Editing a minibinder against ribonuclease P protein component 1

The surface this binder covers runs from a loop near the target's N-terminus, across a set of strands, to a helical stretch rich in charged side chains. The target is ribonuclease P protein component 1 from Thermoplasma volcanium, and the binder has 69 residues. All the structures and binding effects here are predictions, with no experiment behind them.

Here is the target: MIYISEFIGRHVEVIQSSNRYDVGISGQVSFETKNTFEITKGTGKVIVPKEGRIFTFDGKFKVDGSLINYRPEDRLREYRKILKKLGGN

And here is the starting binder: QNPYAKYDYDFESPEEAELFAKMMFIRYSRYLKMYIKQGGKSKKYMRAIEKYFQIYKLYHKKMEEMLNQ

Each round edits the best design so far and is compared with it. We begin with Glu12Asp/Tyr31Asn/Tyr52Lys. The binder's Glu12 forms a salt bridge with target Arg80. Its Tyr31, in helix 1, lies against target Ile8 and Phe31 and hydrogen-bonds to the Glu32 backbone, while its Tyr52, in helix 2, bonds to target Glu73. When these edits are introduced, predicted binding declines sharply, and no reliable pose emerges. Losing two interface tyrosines is a plausible cause, though the edits cannot be separated.

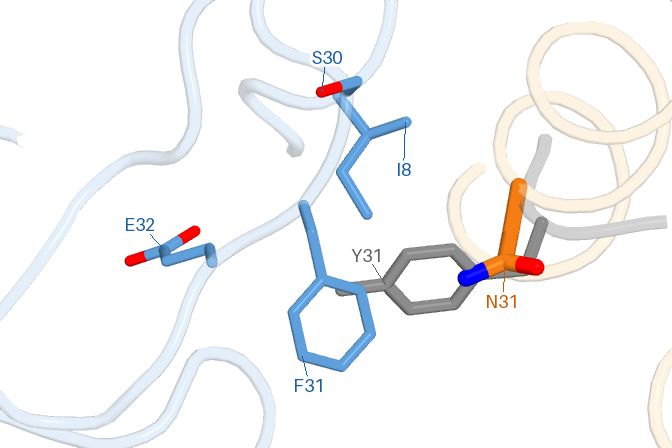
Tyr31Asn beside target Ile8, Phe31 and Glu32, with the old side chain gray, the new one orange and the target's residues blue. Here and below, any dashes link polar atoms that lie close in one sampled model; only those that persist from model to model count as bonds in the text.

Next is Tyr45Phe. This helix 2 tyrosine rests on target Ser30 and Phe31 and hydrogen-bonds to the Ser30 backbone. Modelled engagement of the target wanes. Phenylalanine keeps the packing but lacks the hydroxyl, so the lost bond may matter, at least when a ring occupies this spot.

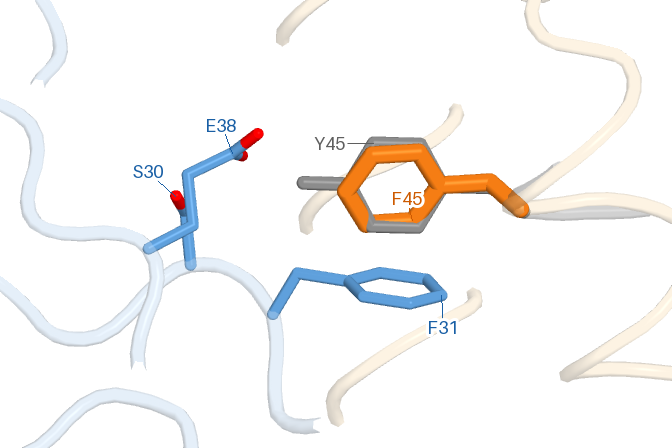
Tyr45Phe beside target Ser30, Phe31 and Glu38.

Now take Met23Arg/Met34Ile, both in helix 1. The first methionine touches target Ser5, Glu6 and Leu76, the second Gln28 and Ser30. The pair is probably unfavorable for predicted binding. The pose is too uncertain for contacts to explain why.

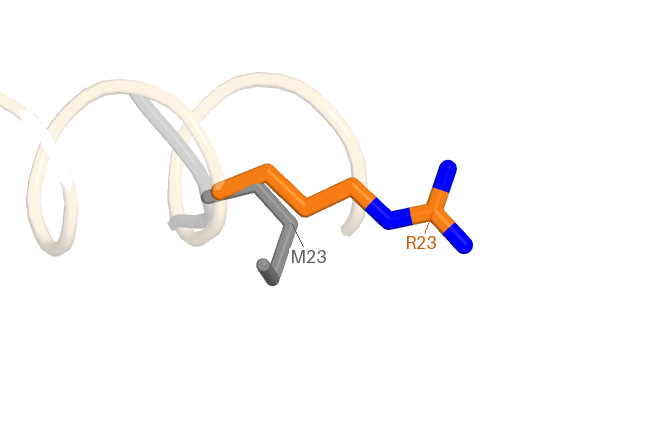
Met23Arg, with the old binder laid onto the new pose and no target residue close enough to draw.

Arg30Lys changes a helix 1 arginine that lies along target Glu6 and Ile8 and bonds to both backbones. The computed consequence is roughly preserved binding, and the edit is not kept. Lysine retains only the Ile8 contact, but escaping the like charge of target Arg10 may compensate.

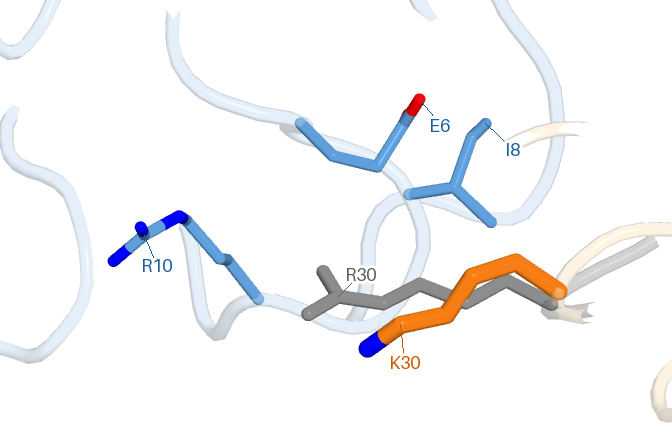
Arg30Lys beside target Glu6, Ile8 and Arg10.

Tyr7Gln takes us to the binder's opening loop, where the tyrosine leans on target Glu73 and bonds through its backbone to Arg77. Basically, the edit pushes predicted binding upward, and we carry it forward. Glutamine makes no lasting contact here, but binder Ile55 now reaches target Glu73. Perhaps removing the ring lets helix 2 settle closer.

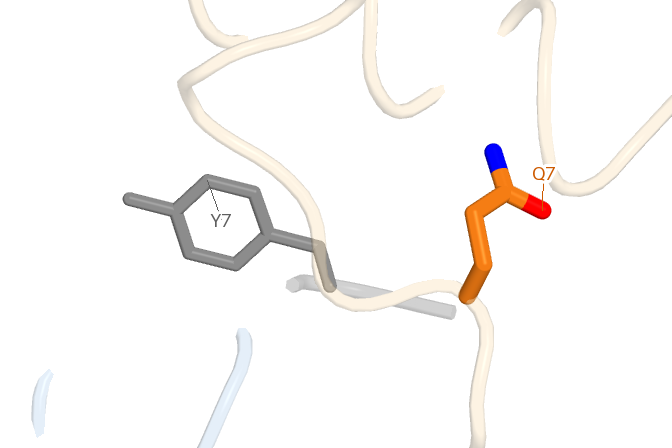
Tyr7Gln, with the old binder overlaid on the new pose and no target residue within drawing range.

Then comes Glu12Gln/Met34Ser. Binder Glu12 now has no steady partner, while Met34 covers target Ile8, Gln28 and Ser30. The pair leaves the modelled hold about as it was and is set aside. Gln12 hydrogen-bonds to target Arg80 and Ser34 loses the methionine's packing, so a gain and a loss may cancel.

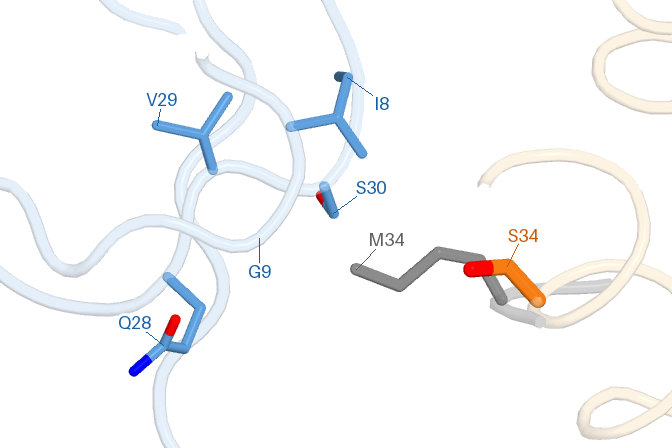
Met34Ser beside target Ile8, Gln28 and Ser30.

In Tyr9Gln/Met24Asn, the loop tyrosine starts against target Arg77 and the helix 1 methionine against target Glu73. When these edits enter the best design so far, predicted binding declines. Gln9 still meets Arg77, but Asn24 only grazes target Glu73 and Leu76. Thinner packing may be responsible, though neither edit is tested alone in this background.

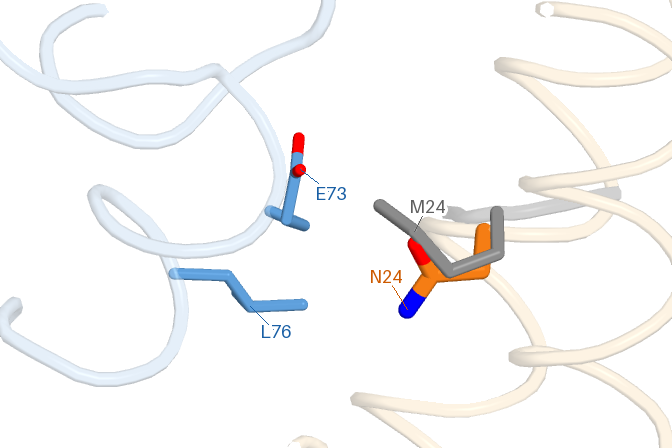
Met24Asn beside target Glu73 and Leu76.

Consider Arg27Val/Tyr59Trp. Binder Arg27, in helix 1, forms salt bridges with target Glu6 and Glu32 but sits near the positive Arg75. Binder Tyr59, in helix 2, hardly reaches target Glu73 and Arg77. Computed engagement intensifies, and both edits stay. Valine makes only faint contact, tryptophan rests on Glu73 and Arg77, and binder Met24 gains target Pro72. The broader ring, relief of charge repulsion, or both may outweigh the lost salt bridges.

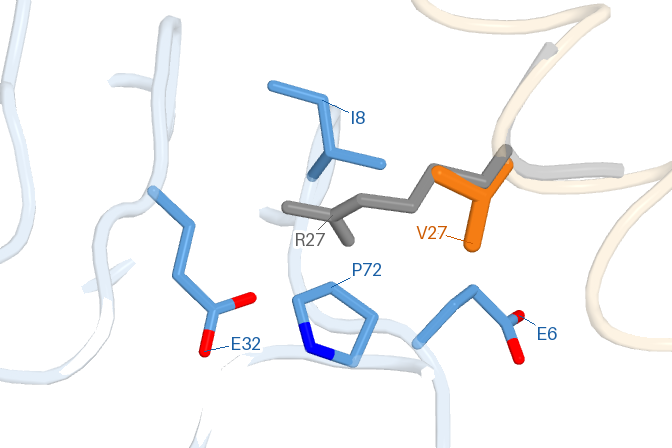
Arg27Val beside target Glu6, Ile8, Glu32 and Pro72.

The next round is Met23Arg/Tyr45Leu. The methionine touches target Ser5 and Leu76, and the tyrosine still holds target Ser30 and Phe31. The pair is predicted to be about neutral for binding and is not adopted. Arg23 bonds to Ser5 and keeps Leu76, while Leu45 keeps only Phe31. One hydrogen bond may be making up for another.

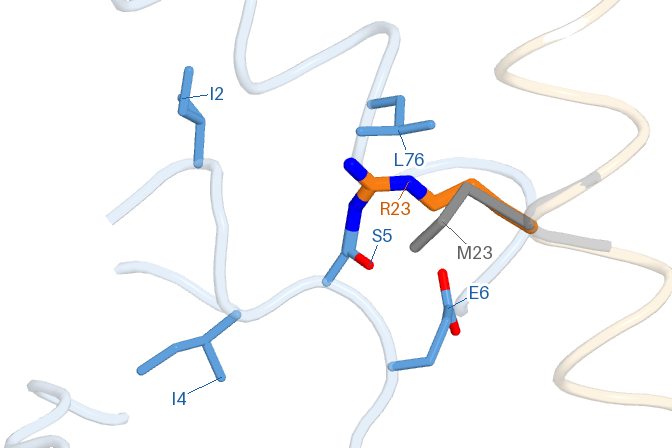
Met23Arg beside target Ser5, Glu6 and Leu76.

Back in the loop, we have Gln7Thr/Tyr9Trp. The glutamine by now bonds to target Arg77, and the tyrosine lies on that arginine and bonds to target Arg80. The expected consequence is largely preserved binding, with neither edit kept. Both bonds disappear while Trp9 stays on Arg77, suggesting that those bonds contribute little.

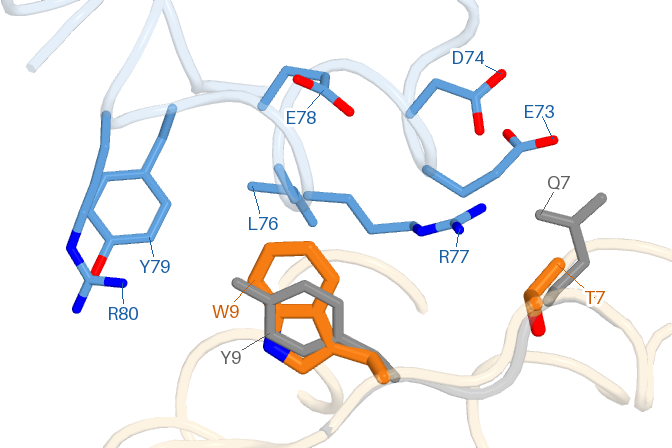
Gln7Thr/Tyr9Trp beside target Glu73, Arg77 and Arg80.

Met23Arg/Ile55Leu changes the methionine on target Ser5 and Leu76 and the helix 2 isoleucine on target Glu73. Basically, predicted binding goes nowhere, and we move on without them. Arg23 bonds to the backbone of target Ile4 and still touches Leu76, while Leu55 keeps Glu73. Both seem to supply enough hydrocarbon to stand in for the originals.

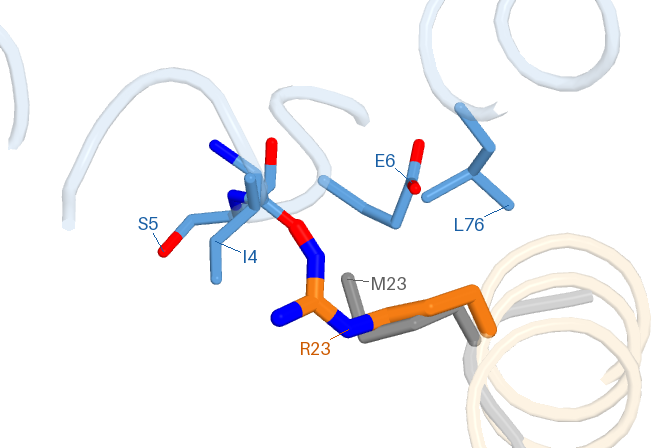
Met23Arg beside target Ile4, Ser5 and Leu76.

Over the strands, we try Met34Ile/Lys37Glu/Tyr45Leu. The methionine covers target Ile8, Gln28 and Ser30, the helix 1 lysine brushes Gln28, and the tyrosine meets Ser30 and Phe31. These edits leave the modelled hold tighter, and all three are carried forward. Ile34 keeps the same partners, Glu37 remains marginal, and Leu45 touches only Phe31, so the Ser30 hydrogen bond is dispensable here. The contacts do not explain the gain.

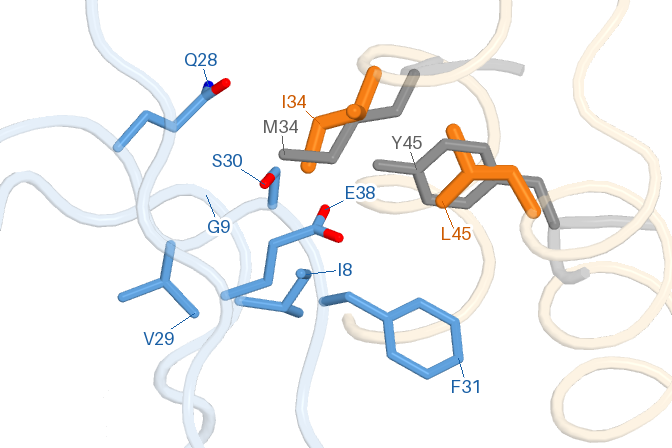
Met34Ile/Tyr45Leu beside target Ile8, Gln28, Ser30 and Phe31.

Now look at Lys6Tyr/Glu12Gln/Val27Tyr. The loop lysine skims target Arg77, the glutamate pairs with Arg80, and the valine touches Ile8. When these are introduced, predicted binding holds roughly steady, and the best design so far stands. Tyr6 reaches target Glu73, Gln12 bonds to Arg80, and Tyr27 bonds to target Glu32, Arg75 and the Phe7 backbone. The new bonds may merely repay the cost of stripping water from polar groups.

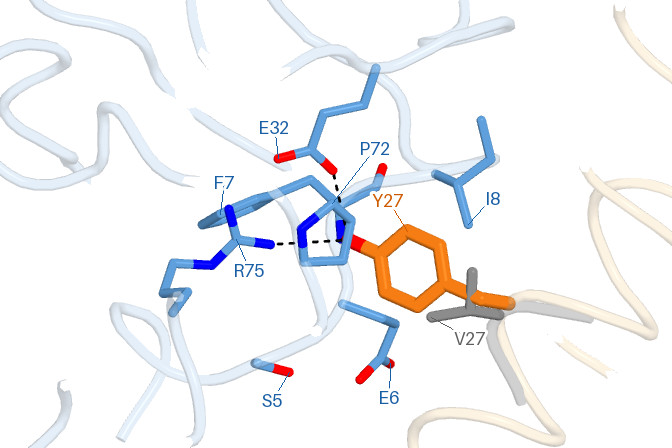
Val27Tyr beside target Phe7, Glu32 and Arg75.

Tyr9Gln now comes alone, replacing the ring that lies on target Arg77. Modelled engagement wanes slightly. Glutamine keeps that contact and bonds to target Arg80, but binder Glu12 loses its salt bridge there. That exchange, or the loss of a flat ring against arginine, could explain the small cost.

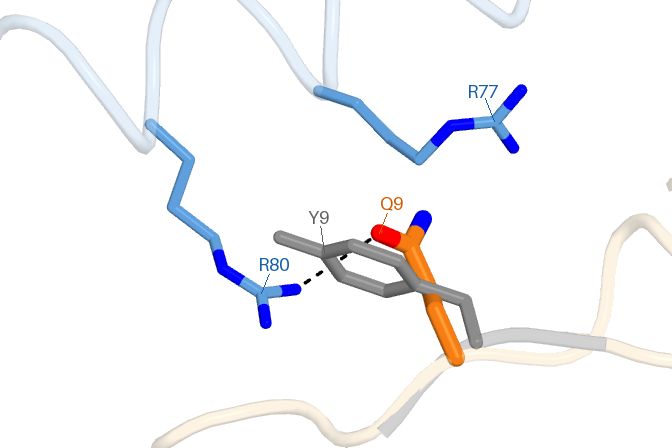
Tyr9Gln beside target Arg77 and Arg80.

With Gln7Trp/Tyr31Trp, we replace a glutamine bonded to target Arg77 and the tyrosine on target Ile8, Phe31 and the Glu32 backbone. The pair is strongly unfavorable for predicted binding. Trp7 lies on target Glu73 and Arg77. Trp31 trades the backbone bond for one to target Glu6, and binder residues 20, 23 and 24 each lose a contact. Either bulky ring might be shifting helix 1 from its seat.

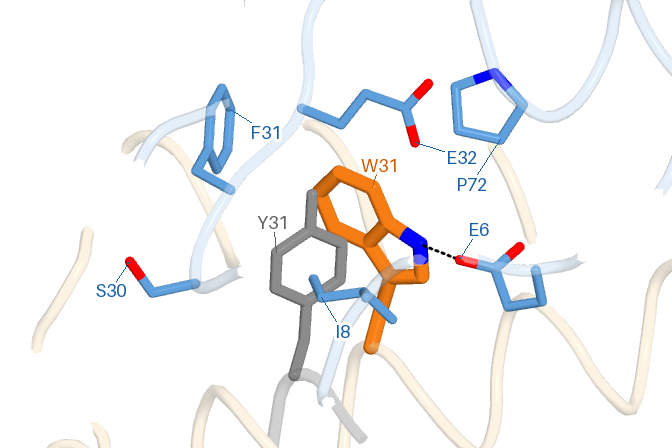
Tyr31Trp beside target Glu6, Ile8, Phe31 and Glu32.

Phe20Val/Met23Glu alters two helix 1 residues that share target Leu76, with the methionine also touching Ser5 and Glu6. The computed consequence is weakened binding. Val20 still reaches Leu76, whereas Glu23 leaves it, bonds to Ser5 and brings a negative charge near Glu6. Repulsion and a smaller nonpolar surface are both plausible causes.

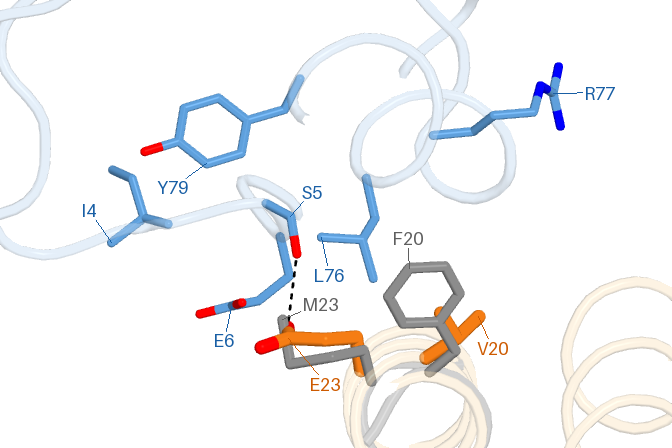
Phe20Val/Met23Glu beside target Ser5, Glu6 and Leu76.

The best design overall therefore carries Tyr7Gln/Arg27Val/Met34Ile/Lys37Glu/Tyr45Leu/Tyr59Trp. It is predicted to bind far better than the start, with a confidently modelled interface.

Here is its sequence: QNPYAKQDYDFESPEEAELFAKMMFIVYSRYLKIYIEQGGKSKKLMRAIEKYFQIYKLWHKKMEEMLNQ

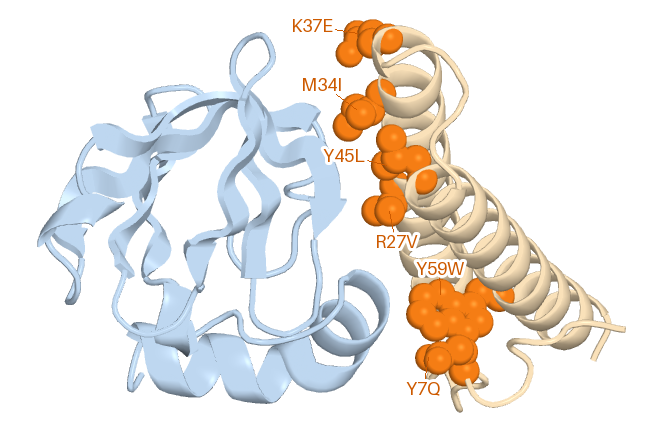
The whole final complex, with the target pale blue, the binder pale orange and side chains that differ from the start as orange spheres.

So what does this target want? The predictions favor nonpolar cover for its exposed hydrophobic residues: binder Phe20 and Met23 on target Leu76, binder Met24 on Pro72, binder Ile34 on Ile8, and binder Leu45 on Phe31. They appear to favor tyrosine at binder position 31, combining packing with a backbone hydrogen bond, although both replacements came with other edits. Around target Glu73, the preferred binder places the hydrogen-bonding Tyr52 and the bulky Ile55 and Trp59. Its loop meets target Arg77 with a modest polar residue at 7 and a ring at 9, and its position 27 accepts uncharged side chains as different as valine and tyrosine.

On the binder, the predictions argue against phenylalanine at 45 and a large ring at 7. More tentatively, they also discourage an acid at 23, a short polar residue at 24, arginine at 27, and giving up the tyrosines at 31 and 52.